# Binder variants against N-(5'-phosphoribosyl)anthranilate isomerase

Our target is N-(5'-phosphoribosyl)anthranilate isomerase from Rhodobacterales.

Target sequence: MDGSTLSHKPKDWLKAVFAAKSVQNGSVIRRKTLWVDQEIGRARFENEVRRCGFRLLETRNHLIVICNSEPVHLVI

Starting minibinder: SLDNFVFLSRLIGSSKDEENKPYEIIIDYYRSKDGKILAIVLTITDADGNIDIITIVQDLDGNYRIFYEAIPR

Co-folded model of the target and the binder:
């Protein structure tokens, strides 16, 4: 189950977001910046991205995490 | 513009946002014809139909340029 957001309100949103199957599959986390600031804390979120070796982008209204420790491997 | 790039592969995924709404992710990988540049195009479509397109262009030294476009529903 992708429990990154809810089947009940998690007590620790940071763990829930980074436990998602999309993270394990090398995909993308996309969350509203204000939600992250309010429910997780920006510093906590950034530290987890850094700990995982992922890349973080901030758009106008969202934080986007590319869940891959290397940007690209070329497959010929 | 990707005029001088060759498509390599595509990764397709989906996940849920903070409101448990789905969003779809497409990651397209390209390499420049001279082999010196790698481009990654992320296309993210949310449940309301809004599309974010993020293009990351990386050279052999690991330097990045990032381009962003938002397409509202």
């Amino acid at each position: 189950m992708d429990g990154s957001t809810l089947s009940h309100k998690p007590k620790d949103w940071l763990k829930a977001v980074f436990a998602a199957k999309s993270v394990q599959n090398g995909s993308v986390i996309r969350r509203k910046t204000l939600w992250v600031d309010q429910e997780i804390g920006r510093a906590r979120f950034e530290n987890e991205v850094r700990r995982c070796g992922f890349r973080l982008l901030e758009t106008r209204n969202h934080l986007i995490v590319i869940c891959n420790s290397e940007p690209v491997h070329l497959v010929i | 513009s990707l005029d001088n790039f060759v498509f390599l592969s595509r990764l397709i995924g989906s996940s849920k946002d903070e409101e448990n709404k789905p969003y779809e992710i497409i990651i397209d990988y390209y390499r420049s014809k001279d082999g010196k540049i790698l481009a990654i195009v992320l296309t993210i479509t949310d449940a309301d139909g809004n599309i974010d397109i993020i293009t990351i262009v990386q050279d052999l030294d690991g330097n990045y340029r990032i381009f962003y476009e938002a397409i509202p529903r």

All structures and binding effects here are computed, and would need experiments to confirm them.

Round 1. The starting design is our template, the best design so far, against which we judge each replacement. L8D puts an acid on the binder's first strand, where Leu8 has no lasting contact with the target. It is predicted to destabilize the complex. No reliable binding pose emerges, perhaps because aspartate suits a strand poorly.

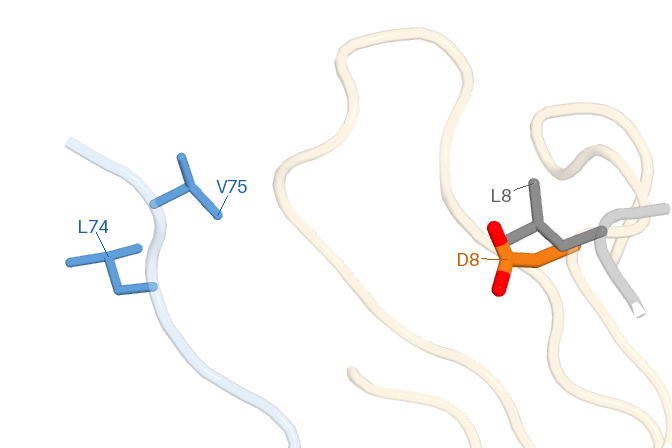
L8D near target Leu74 and Val75, with the old side chain gray, the new one orange and target residues blue. Here and below, any dashes link polar atoms that lie close in one sampled model; the discussion ignores those that don't recur across predictions.

Round 2. L8F gives the same uninvolved binder position an aromatic ring. Predicted stability is essentially unchanged, so we keep leucine. Phe8 makes no steady contact either, suggesting that this position accepts either hydrophobic residue without contributing directly to the interface.

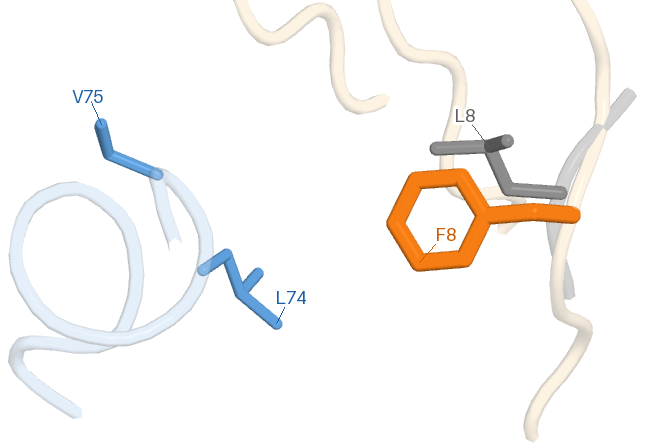
L8F near target Leu74 and Val75.

Round 3. Binder Glu18 sits in a loop, resting against target Arg31, Lys32 and Trp35, and E18L removes its charge. The prediction is a strongly destabilized complex. The binder cannot be placed with confidence; an acid probably suits those two basic neighbors much better than leucine does.

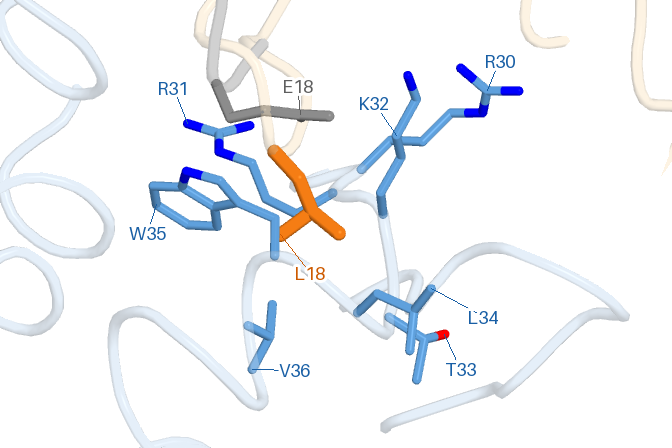
E18L laid onto the template's pose, with target residues including Arg31, Lys32 and Trp35.

Round 4. Next door on the first strand, D17Y replaces binder Asp17, which only grazes target Arg30 and Arg31. This is predicted to destabilize the complex greatly, leaving the pose uncertain. Such faint contacts hardly explain the loss, though the arginines may favor a nearby negative charge, or the ring may not fit.

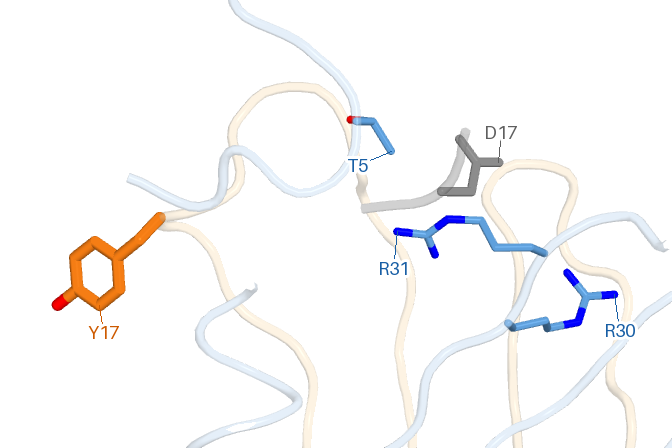
D17Y laid onto the template's pose, with target Thr5, Arg30 and Arg31.

Round 5. On the binder's fourth strand, Asp52 forms a salt bridge with target Arg30, and D52T substitutes a small, neutral side chain. A large destabilization is predicted. There is no dependable pose to inspect, but threonine cannot supply the charge pairing, which is the likely cost.

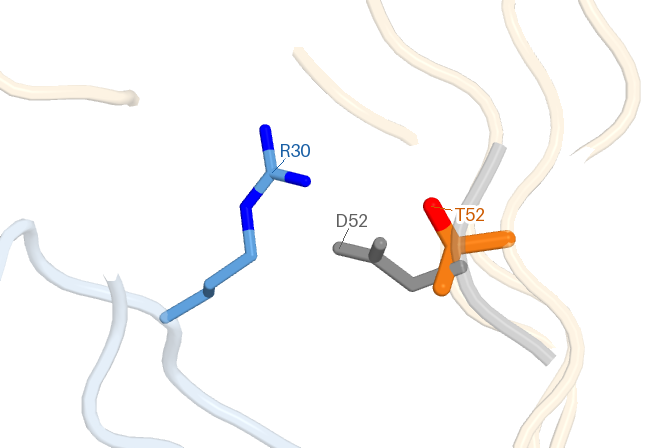
D52T beside target Arg30.

Round 6. With D52W, we exchange that same salt-bridging aspartate for a broad aromatic ring, a group that can stack against arginine. The complex is predicted to be far less stable. Its arrangement is unresolved, and the ring apparently offers no substitute for the acid.

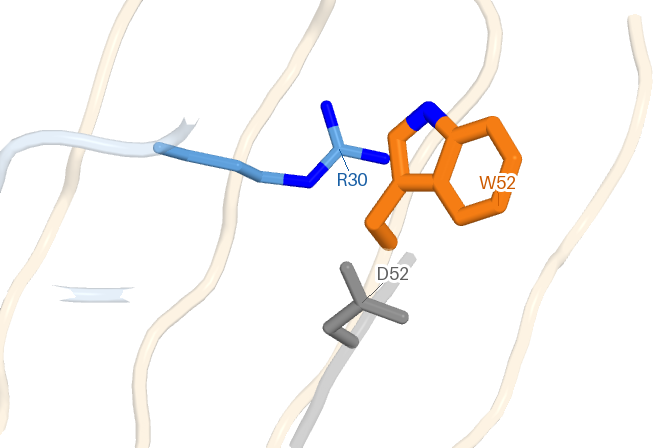
D52W beside target Arg30.

Round 7. N20W takes us to the binder's second strand, where Asn20 hydrogen-bonds to target Thr5. Tryptophan is predicted to destabilize the complex severely. With no trustworthy pose, we can only suspect the loss of that bond, the added bulk, or both.

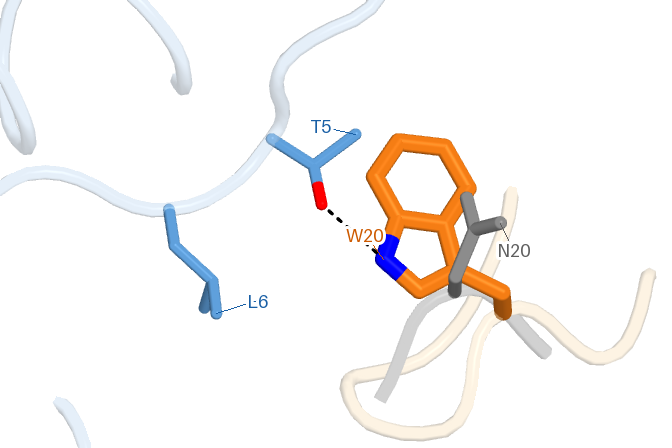
N20W near target Thr5 and Leu6.

Round 8. Binder Tyr23, also on the second strand, hydrogen-bonds to target Arg31 and to the backbone of Val28 and Arg30, while leaning against Arg30. Y23F removes just its hydroxyl. The predicted destabilization is large, and the binder finds no convincing position. Since the ring remains, the hydroxyl's hydrogen bonds are probably what matters.

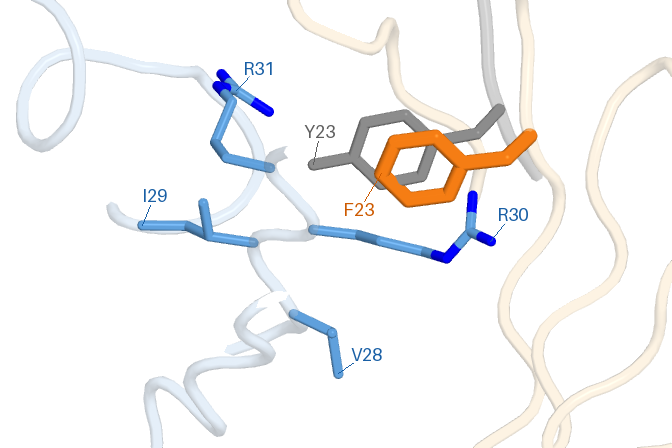
Y23F with target Val28, Ile29, Arg30 and Arg31.

Round 9. K16L changes first-strand Lys16 of the binder, which makes a backbone hydrogen bond to target Arg31. This replacement is predicted to stabilize the complex, and it enters the template. Leu16 keeps the same bond, so the contacts do not explain the gain. Removing a positive charge near a basic stretch of the target may help.

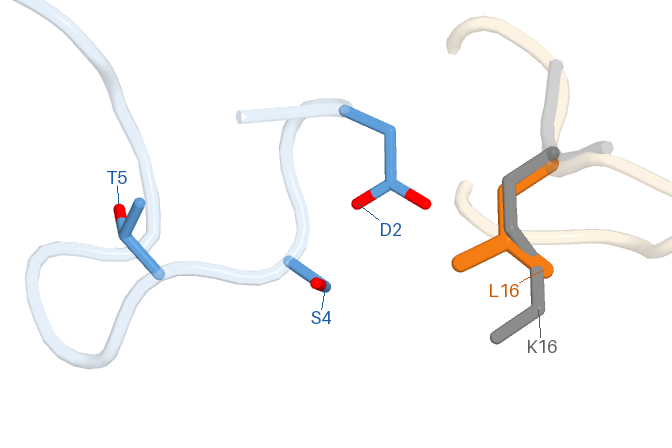
K16L near target Asp2, Ser4 and Thr5.

Round 10. On the binder's third strand, Ile44 lies against target Ile64, and I44N makes it polar. We see a sharp drop in predicted stability. No clear pose remains; asparagine plausibly spoils a hydrophobic contact and supports the strand less well.

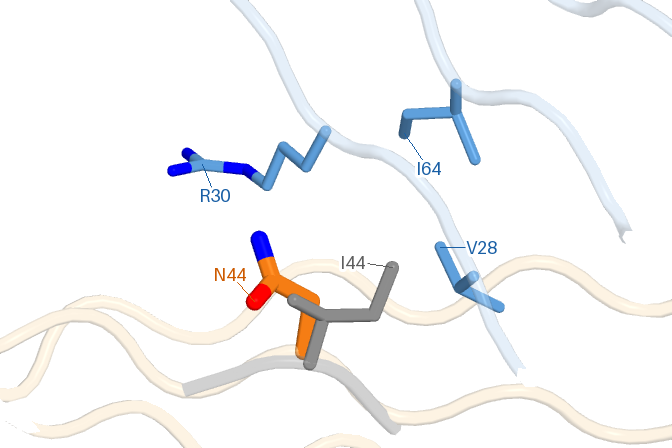
I44N laid onto the template's pose, with target Val28, Arg30 and Ile64.

Round 11. The binder has its own Arg31, on the second strand, which in this template hydrogen-bonds to the backbone of target Ile76. R31D reverses its charge. This is predicted to destabilize the complex heavily, and the docking becomes uncertain. Aspartate is shorter and cannot donate the same hydrogen bond, which may account for the loss.

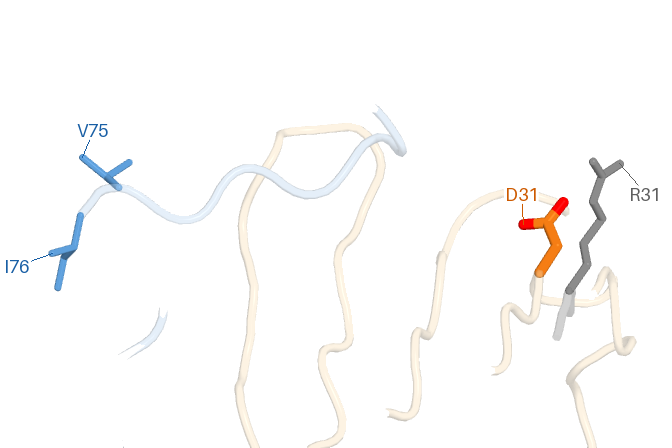
Binder R31D near target Val75 and Ile76.

Round 12. D52M puts flexible, uncharged methionine in place of the binder aspartate that pairs with target Arg30. The complex is predicted to lose much of its stability, with no reliable pose. Three very different neutral side chains now fare alike, pointing to the negative charge as the important feature.

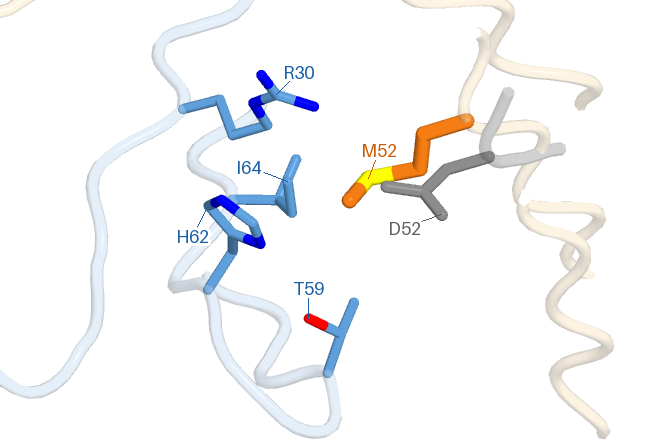
D52M with target Arg30, Thr59, His62 and Ile64.

Round 13. I40E places an acid on the binder's third strand, where Ile40 has no persistent target contact in the current template. The complex is predicted to become more stable, and we carry Glu40 forward. It forms a salt bridge with target Arg55 and rests on Pro71, the likely sources of the gain. Elsewhere, binder Leu11 now meets target Ser27, while binder Asp46 loses its salt bridge to target Arg30.

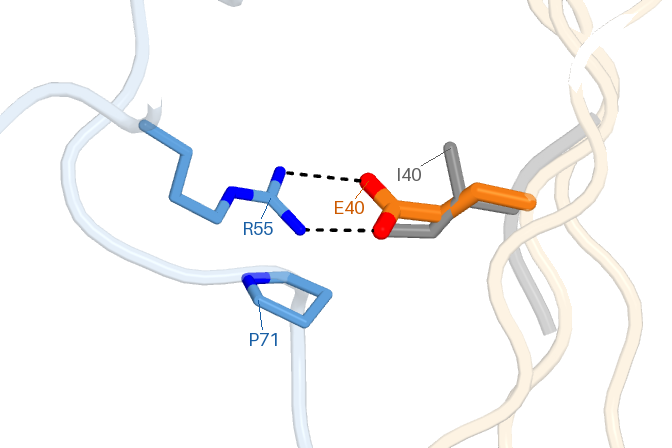
I40E with target Arg55 and Pro71.

Round 14. Back on the first strand, S15D replaces binder Ser15, a hydrogen-bond partner of target Ser22. Stabilization is predicted, so Asp15 joins the template. It bonds to both the side chain and the backbone of Ser22, which lies in a helix. The carboxylate's two oxygens probably engage this site more fully than one hydroxyl can.

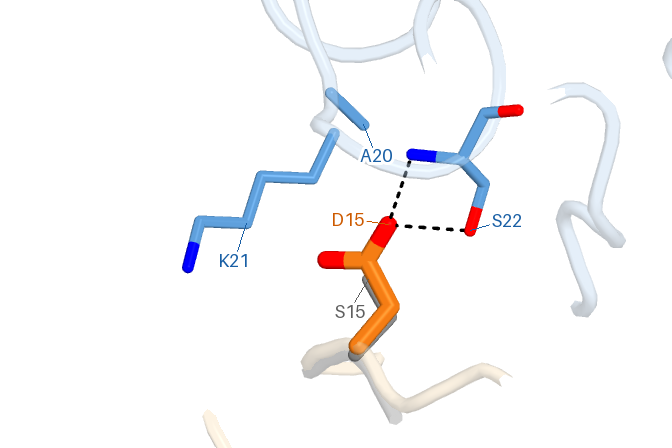
S15D with target Ala20, Lys21 and Ser22.

Round 15. E40D trims one carbon from binder Glu40, which contacts target Arg55 and Pro71. The shorter acid is predicted to destabilize the complex, and glutamate stays. Asp40 keeps the salt bridge but loses Pro71; meanwhile, target Arg30 regains its bridge to binder Asp46 and loses contact with binder Ile44. Length seems to matter here as well as charge.

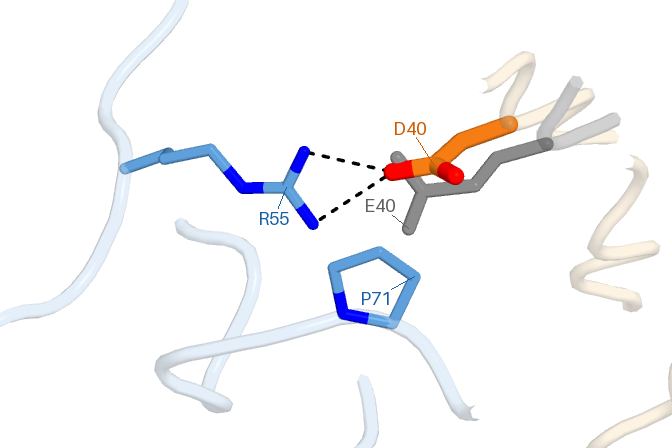
E40D with target Arg55 and Pro71.

Round 16. Binder Leu38, on the third strand, touches target Pro71 and His73, and L38V makes it smaller. The complex is predicted to be about as stable as before, so the template keeps leucine. Val38 reaches only Pro71, and binder Ile44 loses contact with target Arg30, suggesting that neither lost contact contributes much.

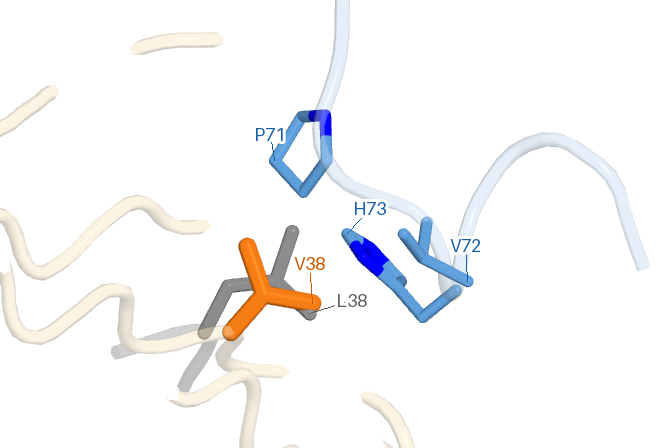
L38V with target Pro71, Val72 and His73.

Round 17. I25S puts a small polar residue on the binder's second strand, where Ile25 sits against target Val28. It is predicted to stabilize the complex and becomes part of the template. Ser25 still touches Val28, and binder Ile27 now does too. The smaller side chain may let the strand settle more closely against the target.

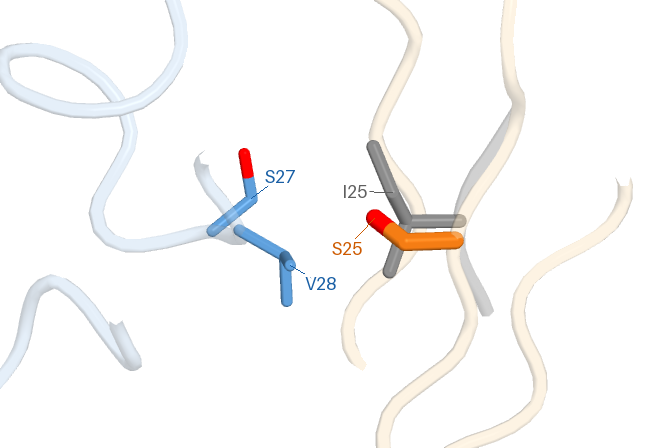
I25S near target Ser27 and Val28.

Round 18. D15G removes the binder side chain that hydrogen-bonds to target Ser22 and its backbone. Predicted stability falls, and the template is unchanged. Gly15 only brushes Ser22, and binder Glu19 loses its salt bridge with target Lys32. Binder Ser14 gains a backbone hydrogen bond to Ser22, apparently too little to compensate.

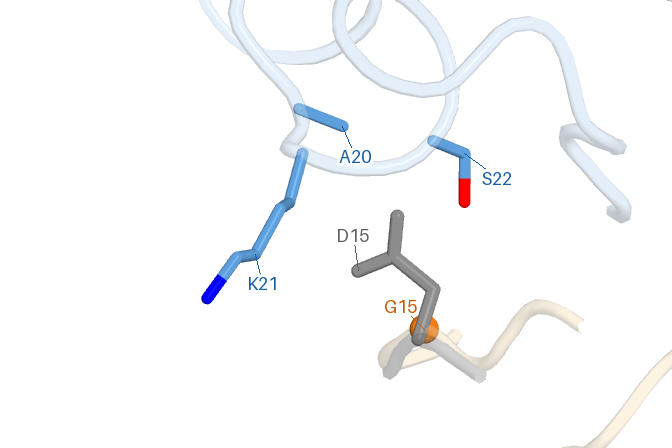
D15G with target Ala20, Lys21 and Ser22.

Round 19. D15N swaps that same aspartate, bonded to target Ser22, for a neutral amide of similar shape. The replacement is predicted to destabilize the complex, so we retain Asp15. Asn15 keeps a hydrogen bond to Ser22 but misses its backbone. Binder Glu18 also loses its bond to the backbone of target Lys32, and binder Tyr23 its contact with target Ile29. With serine, glycine and asparagine all trailing aspartate, the carboxylate appears to be the advantage.

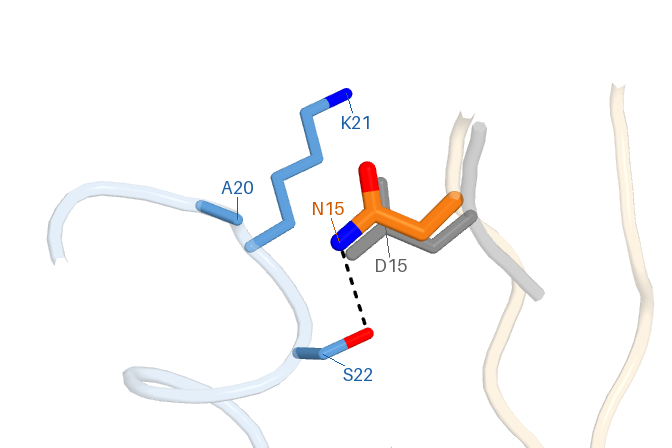
D15N with target Ala20, Lys21 and Ser22.

The best design overall is the template from round 17, carrying S15D, K16L, I25S and I40E. Its complex is predicted to be far more stable than the starting one, and its interface is modelled with confidence.

Final sequence: SLDNFVFLSRLIGSDLDEENKPYESIIDYYRSKDGKILAEVLTITDADGNIDIITIVQDLDGNYRIFYEAIPR

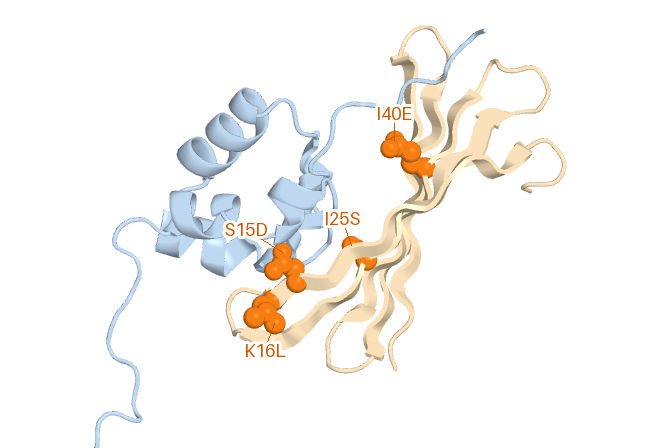
The whole final complex, with the target pale blue, the binder pale orange and the side chains from S15D, K16L, I25S and I40E as orange spheres.

So what does this target want from a binder? Around its basic stretch, Arg30 to Lys32, the predictions favor acids: binder Asp52 for the salt bridge to target Arg30, Glu18 against target Arg31, Lys32 and Trp35, and Asp17 nearby. They also favor binder Tyr23, whose hydroxyl can bond to the target's backbone, and leucine over lysine at position 16.

Beyond that stretch, the predictions favor acids matched to their sites: binder Asp15 at target Ser22, and binder Glu40, long enough to reach both target Arg55 and Pro71. They prefer hydrophobic Ile44 against target Ile64, but a small serine at position 25 against target Val28.

The replacements to avoid, by these estimates, are those that neutralize the acids at binder positions 15, 17, 18 or 52, shorten Glu40, or strip the hydroxyl from Tyr23. The same goes for asparagine at 44, tryptophan at 20, and aspartate at 8 or 31, so negative charge is favored only at particular sites.